User: The target is a putative quinol monooxygenase from Mangrovibacterium.

Target sequence: MINVIATFAVLKEQTDCFLELAEELVNETVKEAGCIEYELIRDQDSRSVFIMVEKWESKEHLDSHSNSDHFRRIIPQISKLVEQEITVRVCNKVF

Starting nanobody: QVQLVESGGGLVQAGGSLRLSCAASESIDSINSMGWFRQAPGPEREFVATIFLVGDITYYRNSVKGRFTISRDNAKNTVYLQMNNMKPEDTAVYYCAASNSFILEDPGDVKYWGQGTQVTVSS

The predicted pose of the binder on its target:
Amino acid sequence: MINVIATFAVLKEQTDCFLELAEELVNETVKEAGCIEYELIRDQDSRSVFIMVEKWESKEHLDSHSNSDHFRRIIPQISKLVEQEITVRVCNKVF
Amino acid sequence: QVQLVESGGGLVQAGGSLRLSCAASESIDSINSMGWFRQAPGPEREFVATIFLVGDITYYRNSVKGRFTISRDNAKNTVYLQMNNMKPEDTAVYYCAASNSFILEDPGDVKYWGQGTQVTVSS
């Protein structure tokens, strides 16, 4: 089981456009095999910062996600809306 | 046949900067990520940084985070590693790597290796 944290520092004027794209990404991603959790949350204070909280059954499922049509169509559009590169952290559950 | 060609290595004083580049000879359908590994005298090539080519999503070894930046050019079979505030422990042969993985941190997942470029940081 793989936990992923992806951070999006969105340009403030682009948050509505970002949310439309991110909603479509979530709706398609939750249908994928091996997707256990895929939820977008918003920083309570920095309202243009968003985090995707992900959980995948395996590395292979995560790789398949990165090759999916919806990922490859939507992520390049999102990348134009951020003020810095999208960063990820891969984590293990402790407890 | 894909070839990865590194350039930009050399000698630098501690605290200095170097920029490595890696050009791929052609696009290939199965390459999703590119990155950098390094090997000091001793055991194994260790992960430094990777970039997933769709969306330029980046991932870094903790010891280089904040000092190194991986990026790529819009012309696009080329990735860069900007290395700032370099330390003697950064001395290694740096290898460009390419893979079909989303996160490229295990040398066993590397599909193509470059030939390596020496980086030496003097104290």

All structures and binding effects here are computed predictions that experiments would have to confirm.

Round 1 makes Gly55Ser and Ser101Asn in the binder, numbered sequentially along its chain. What happens?

Advisor: Gly55, in CDR2, grazes the target's Ile75, Ser79 and Ile86, while Ser101, in CDR3, hydrogen-bonds to target Lys59. The pair is far inferior to the start by the score, so the start remains the current lead. No reliable binding pose emerges, and neither substitution can be blamed individually.

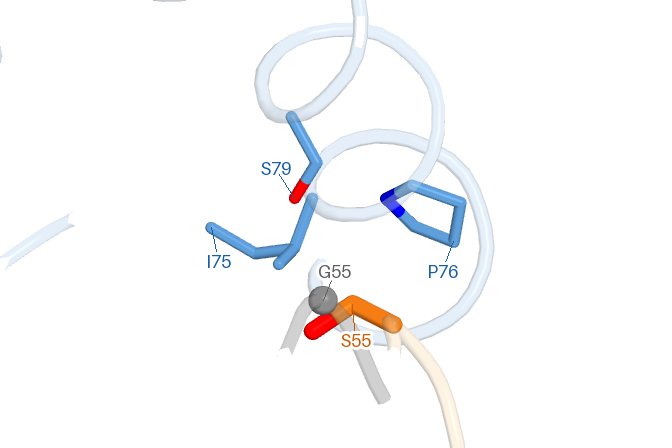
Gly55Ser is shown near target Ile75, Pro76 and Ser79, with the old residue gray, the new one orange and the target's residues blue. The close-ups each come from a single predicted structure, whose polar contacts are dashed; only those that persist from model to model count as bonds in the text.

User: What does Phe52Pro do in round 2?

Advisor: Phe52, in CDR2, rests against Ser66 and Phe71 in the target's helical region. Proline is far inferior by the score. The binder is no longer placed with confidence, perhaps because proline both removes the aromatic surface and constrains the backbone.

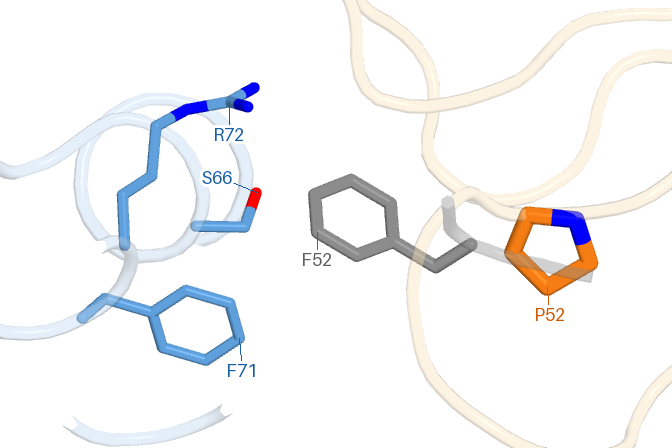
Phe52Pro is shown with target Ser66, Phe71 and Arg72.

User: And Thr58Pro in round 3?

Advisor: Thr58, in CDR2, touches target Glu85 and forms backbone hydrogen bonds with Ile86 and Val88, where a target loop leads into a strand. The score is essentially unchanged, and threonine stays. Proline keeps the Glu85 contact but loses both bonds. The contacts do not explain why that costs so little.

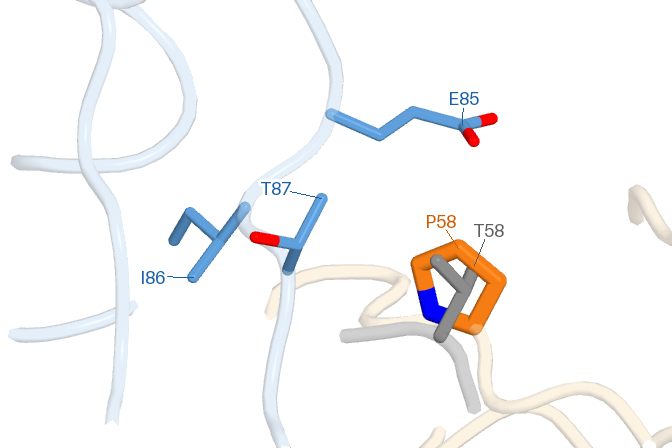
Thr58Pro is shown beside target Glu85, Ile86 and Thr87.

User: Round 4 tries Thr58Val. How does it compare?

Advisor: It replaces the same threonine, which lies against target Glu85 and pairs with the backbone beyond it. By the score, valine is far superior, and this design becomes the current lead. The backbone bonds and Glu85 contact survive, Val58 adds packing against target Thr87, and binder Ile103 reaches target Val88. Exchanging a hydroxyl for a methyl probably improves nonpolar packing while keeping a branched shape that suits an extended backbone.

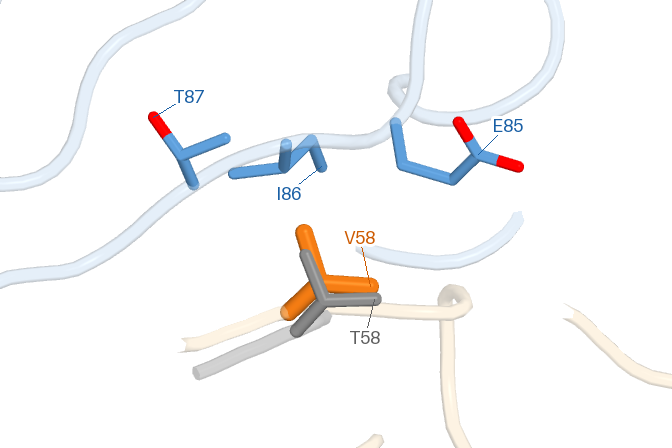
Thr58Val is shown beside target Glu85, Ile86 and Thr87.

User: What about Val58Trp in round 5?

Advisor: Val58 has those two backbone bonds and contacts target Glu85 and Thr87. Tryptophan proves far inferior by the score. Only the Glu85 contact remains, suggesting that the large ring cannot settle where valine fits.

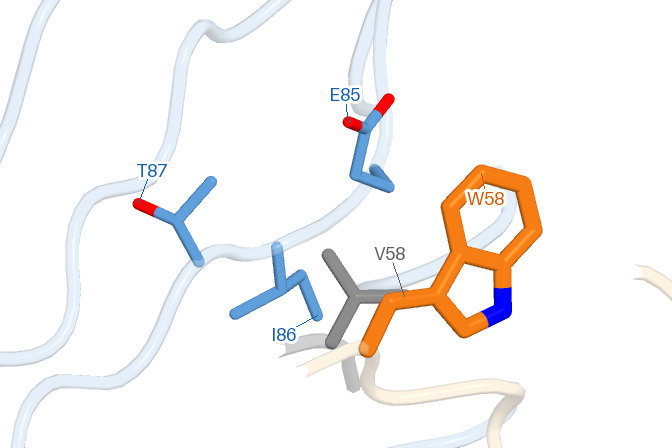
Val58Trp is shown with target Glu85, Ile86 and Thr87.

User: Round 6 is Gly55Ala. What follows?

Advisor: Gly55 only brushes target Ile75, Ser79 and Ile86. Alanine is inferior by the score, so glycine stays. The new methyl meets target Ile75, and binder Phe102 gains contact with target Phe71. Since extra contact does not help, the site may be cramped, or the loop may need a backbone shape that glycine adopts more easily.

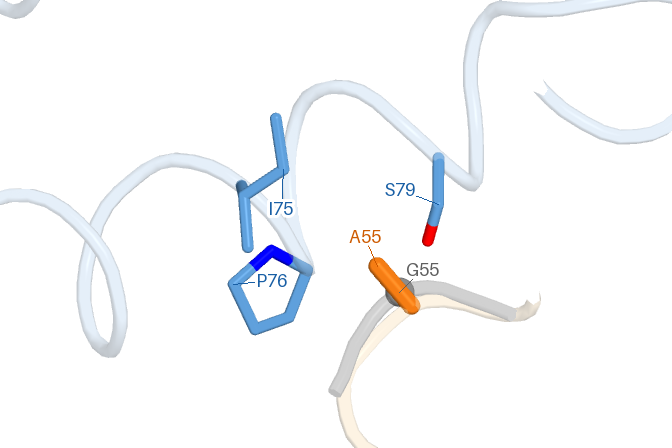
Gly55Ala is shown near target Ile75, Pro76 and Ser79.

User: Round 7 combines Phe52Asp, Asp56Ser, Tyr59Leu and Ile103Thr. How does that fare?

Advisor: Phe52 lies on target Ser66 and Phe71, and Asp56 skims target Glu85 and Ile86. Along the target strand, Tyr59 covers Val88 and Arg89, and Ile103 covers Val88 and Val90. The combination is far inferior by the score and yields no dependable pose. Losing nonpolar surface at several contacts is a plausible cause, though the effects cannot be separated.

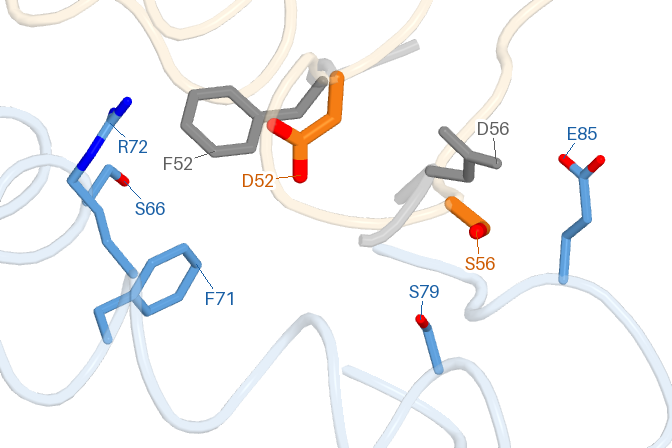
Asp56Ser and Phe52Asp are shown with target Ser66, Phe71, Arg72, Ser79 and Glu85.

User: What do Gly55Leu and Tyr59Glu do in round 8?

Advisor: Gly55 sits lightly by target Ile75, Ser79 and Ile86, and Tyr59 leans on target Val88 and Arg89. The score rates this pair far inferior. Leu55 presses against target Ile75 and Ile86, Glu59 finds no lasting partner, and the binder shifts. Despite some new contacts elsewhere, binder Ile57 leaves target Ile86, and Val58 loses target Glu85 and its backbone bond to Ile86. Leucine may wedge the loop away, while glutamate gives up the ring's packing.

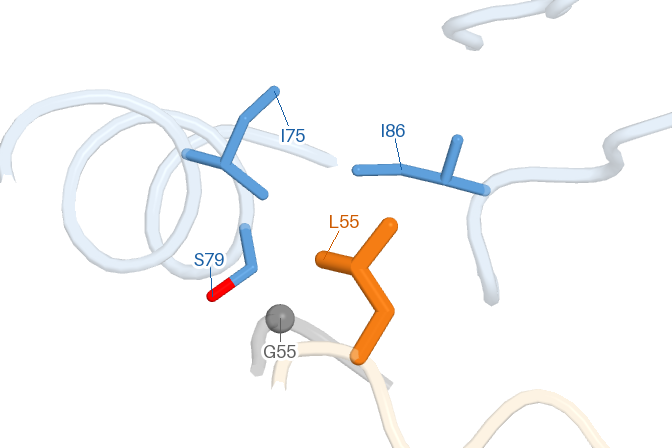
Gly55Leu is shown with target Ile75, Ser79 and Ile86.

User: How about Asn32Tyr in round 9?

Advisor: Asn32, in CDR1, hydrogen-bonds to target Asn67 and Arg72. Tyrosine comes out inferior by the score. It rests on Asn67 without either bond, while binder Val54 gains target Phe71 and Ile103 loses target Val88. A small amide seems to suit these polar partners better than a bulky ring.

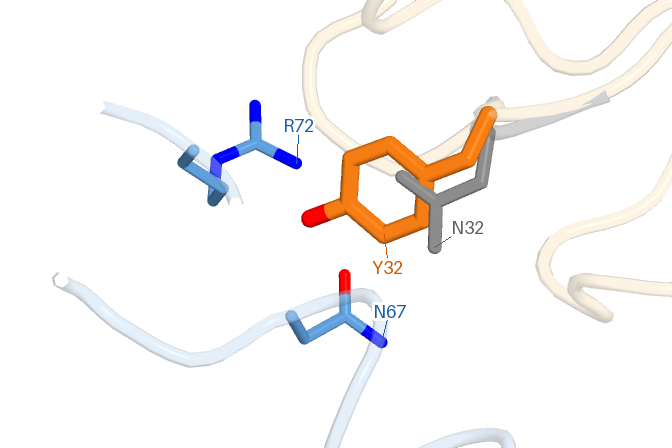
Asn32Tyr is shown with target Asn67 and Arg72.

User: Round 10 makes Val58Ala. What is the result?

Advisor: Valine's side chain touches target Glu85 and Thr87. By the score, alanine is inferior. It keeps both backbone bonds but loses that packing, although binder Tyr59 gains target Val90. Valine's advantage therefore appears to involve side-chain fit.

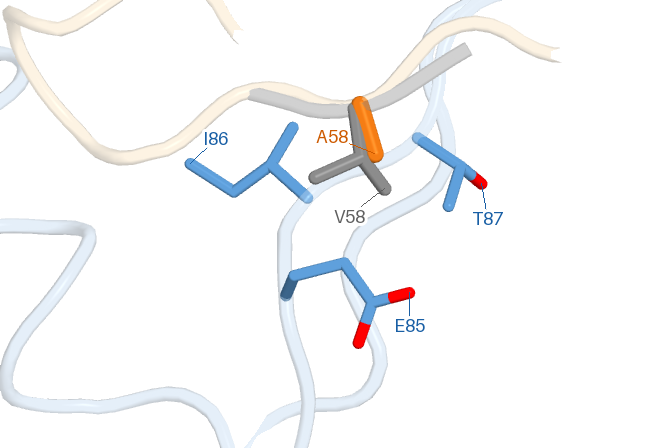
Val58Ala is shown beside target Glu85, Ile86 and Thr87.

User: And Leu53Phe with Asp56Gly in round 11?

Advisor: Leu53 has no persistent target contact, and Asp56 only grazes target Glu85 and Ile86. The design is about level with the current lead by the score and is not adopted. Both new residues remain peripheral, which may explain the tolerance. Elsewhere, binder Val54 gains target Phe71, and Asn32 loses its bond to target Asn67.

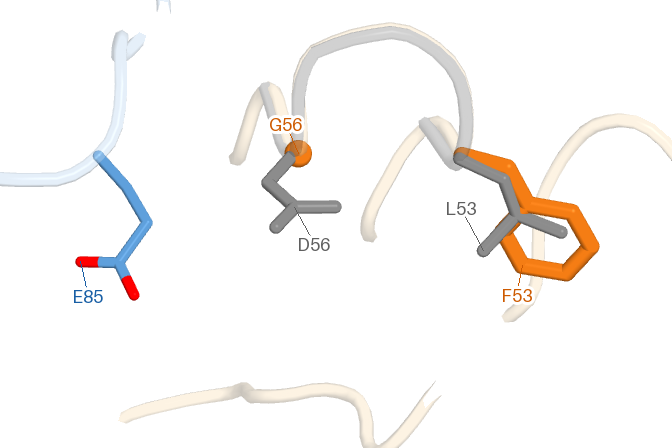
Asp56Gly and Leu53Phe are shown with target Glu85.

User: Round 12 brings Val54Asp, Gly55Ala, Tyr59Arg and Ile103Leu. What happens?

Advisor: Val54 contacts target Arg72 and Pro76, and Gly55 brushes the patch around target Ile75. Tyr59 and Ile103 share target Val88 and reach Arg89 and Val90, respectively. This set is far inferior by the score.

Yet Asp54 forms a salt bridge with target Arg72, Ala55 meets target Ile75, and Arg59 lies on target Val88 and Val90. Leu103 touches target Lys59, Leu62 and Val90, bonding to Lys59 through its backbone, and Ser101 bonds to target Asp63. These gains do not explain the result. Gly55Ala is unfavorable alone, and partly burying new charges may add to the cost.

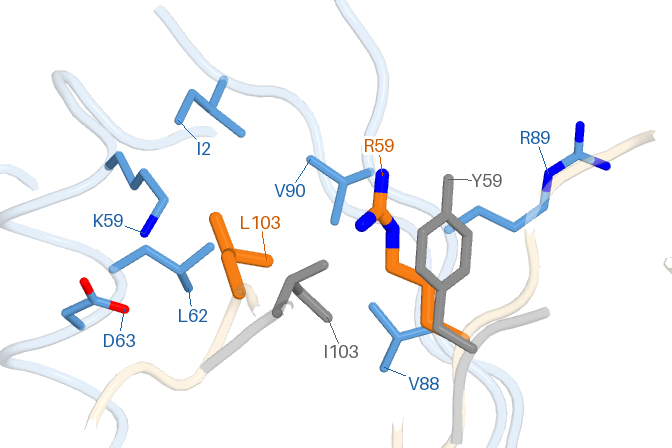
Ile103Leu and Tyr59Arg are shown with target residues including Lys59, Leu62, Val88, Arg89 and Val90.

User: What does Val58Tyr give in round 13?

Advisor: Val58 fits against target Glu85 and Thr87 and bonds to the backbone of Ile86 and Val88. Tyrosine is far inferior by the score. It retains only the Glu85 contact and the Ile86 bond, and binder Tyr59 loses target Arg89. As with tryptophan, bulk is the likely problem, since proline loses both bonds at little cost relative to threonine.

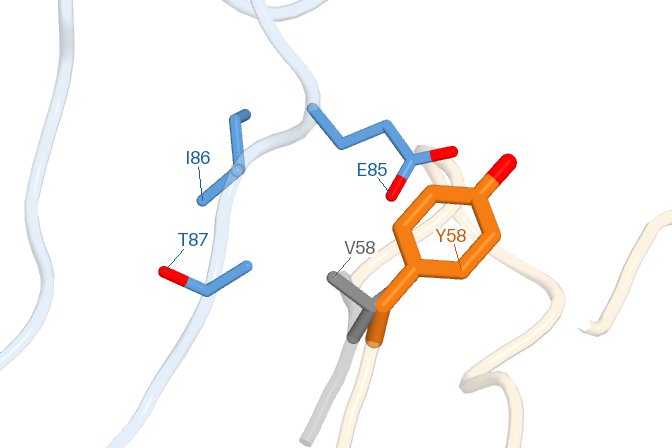
Val58Tyr is shown beside target Glu85, Ile86 and Thr87.

User: Round 14 pairs Phe52Met with Ser101Tyr. How does it do?

Advisor: Phe52 contacts target Ser66 and Phe71, and Ser101 bonds to target Lys59. Together the substitutions are far inferior by the score. Met52 keeps both partners, while Tyr101 trades the bond for packing on target Asp63. Other contacts rearrange, and binder Asn32 loses both its hydrogen bonds. Those polar losses may matter, but neither substitution is isolated.

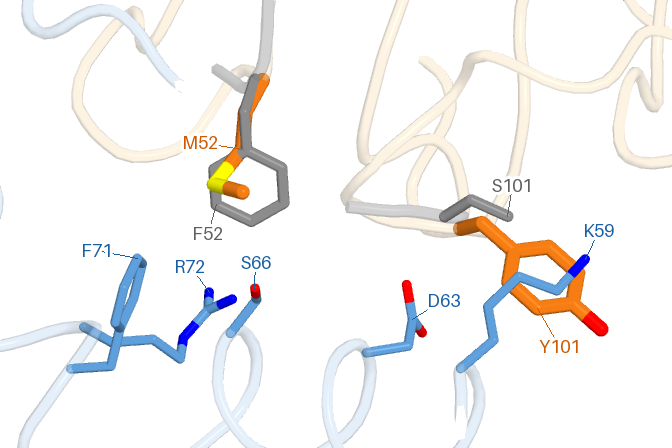
Phe52Met and Ser101Tyr are shown with target Lys59, Asp63, Ser66, Phe71 and Arg72.

User: What about Phe52Gln, Asp56His, Ile57Met and Ser101Tyr in round 15?

Advisor: Phe52 and Ser101 have the partners just described, Asp56 skims target Glu85 and Ile86, and Ile57 nestles against target Ile86 and Val88. By the score, the variant is far inferior. No convincing complex is predicted, possibly because packing is disturbed on both the helical and strand sides of the site.

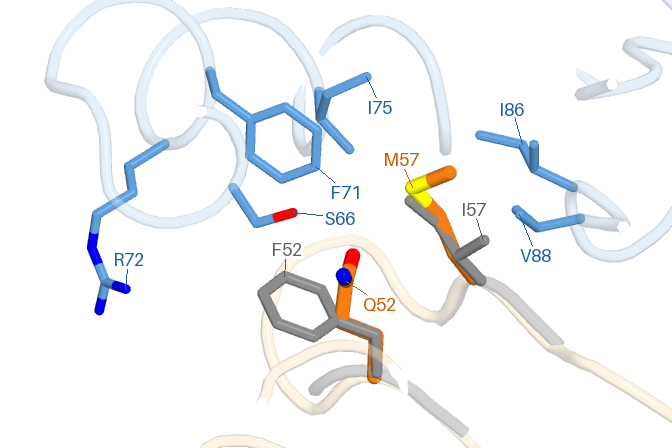
Ile57Met and Phe52Gln are shown with target Ser66, Phe71, Arg72, Ile75, Ile86 and Val88.

User: Round 16 makes Ile31Val and Asp56Asn. What changes?

Advisor: Ile31, in CDR1, makes no stable target contact, and Asp56 lightly touches target Glu85 and Ile86. The pair is superior by the score, and both join Val58 in the current lead. Their own contacts stay the same, while binder Phe102 gains target Phe71. Removing a negative charge near Glu85 might ease repulsion, but round 11 also removes it without benefit, so the cause is uncertain.

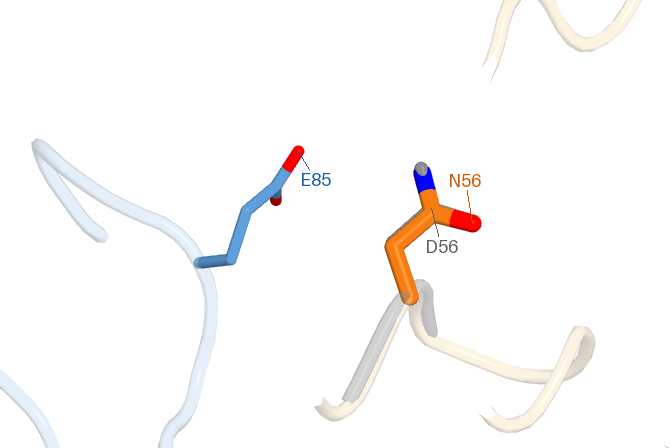
Asp56Asn is shown near target Glu85.

User: How do Phe52Met and Val54Ile fare in round 17?

Advisor: Phe52 rests on target Ser66 and Phe71, and Val54 on target Arg72 and Pro76. The result is inferior to the current lead by the score. Ile54 keeps valine's partners, but Met52 loses Ser66. Binder Ile103 also loses target Val88, although binder Asn62 gains a hydrogen bond to target Arg89. Flexible methionine may fit less well than a flat ring, though the larger Ile54 could contribute.

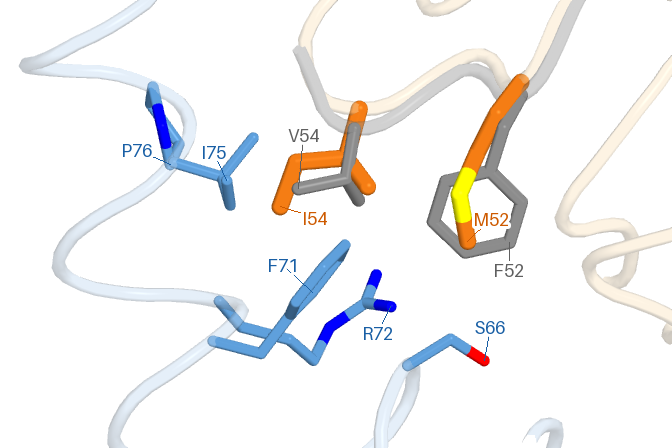
Val54Ile and Phe52Met are shown with target Ser66, Phe71, Arg72, Ile75 and Pro76.

User: And Gly55Ile with Ile103Leu in round 18?

Advisor: Gly55 grazes target Ile75, Ser79 and Ile86, while Ile103 contacts target Val88 and Val90. This design is far inferior by the score. Ile55 pushes against Ile75 and Ile86, and Leu103 keeps only Val90. New hydrogen bonds appear elsewhere, but binder Val54, Ile57 and Val58 lose target Arg72, Ile86 and Glu85, respectively. Bulk at position 55 again seems to displace its neighbors.

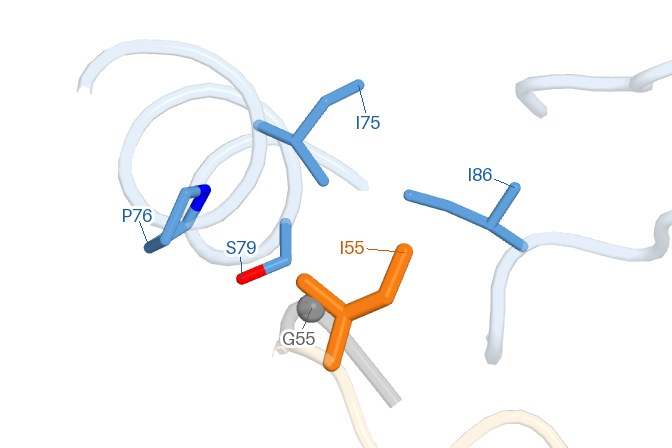
Gly55Ile is shown with target Ile75, Pro76, Ser79 and Ile86.

User: Round 19 combines Ile28Thr, Glu105Asp, Gly108Asp and Lys111Leu. What happens?

Advisor: Ile28 is in CDR1 and the others are in CDR3, and none touches the target consistently. By the score, the set is superior, and all four enter the current lead. Asp105 forms a salt bridge with target Lys59, while the other three still lack steady contacts. That lysine now bonds to the backbone of binder Ile103 in place of Ser101, and Ile103 loses target Val88. The shorter acid and a more negative loop may suit the lysine, but no single substitution can take the credit.

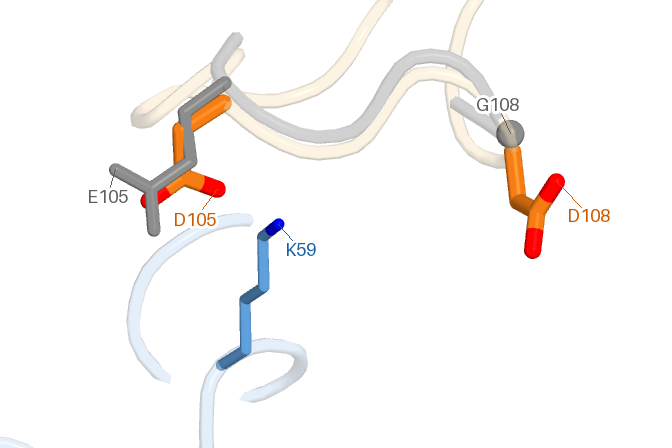
Glu105Asp and Gly108Asp are shown with target Lys59.

User: Which design is best overall?

Advisor: The current lead, carrying Ile28Thr, Ile31Val, Asp56Asn, Thr58Val, Glu105Asp, Gly108Asp and Lys111Leu. It is far superior to the start by the score, and its interface is predicted with confidence.

Final sequence: QVQLVESGGGLVQAGGSLRLSCAASESTDSVNSMGWFRQAPGPEREFVATIFLVGNIVYYRNSVKGRFTISRDNAKNTVYLQMNNMKPEDTAVYYCAASNSFILDDPDDVLYWGQGTQVTVSS

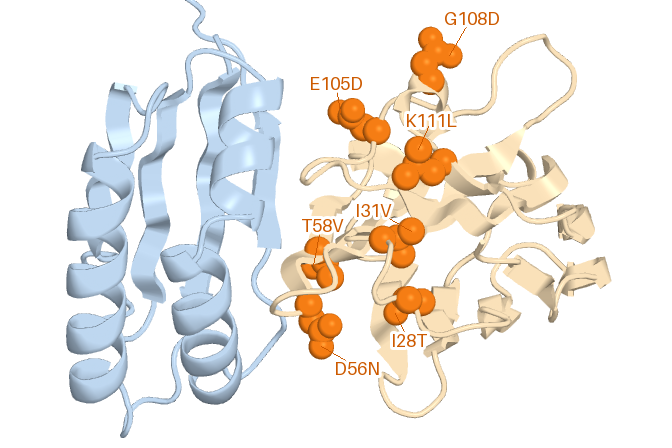
The whole final complex shows the target in pale blue and the binder in pale orange, with side chains that differ from the start as orange spheres.

User: What does this target want from a binder?

Advisor: The predictions favor a CDR2 that pairs its backbone with target Ile86 and Val88, with a compact, branched, nonpolar valine at binder position 58 against target Glu85 and Thr87. Binder Ile57, Tyr59 and Ile103 supply hydrophobic and aromatic packing along the same stretch, out to target Val90.

On the helical side, they favor aromatic Phe52 against target Ser66 and Phe71, small nonpolar Val54 by target Arg72 and Pro76, and Phe102 on target Leu62 and Ser66. The amide of binder Asn32 bonds to target Asn67 and Arg72, while acidic Asp105 and Asp109 pair with target Lys59. Binder positions 53 and 56 appear more tolerant of change.

The predictions argue against adding a side chain at binder Gly55, putting a large aromatic or alanine at 58, or placing tyrosine at 32. Every design that replaces Phe52 is also inferior, although only proline is tested alone. Extra contacts do not by themselves improve predicted binding, especially when they come at the expense of the existing CDR2 fit.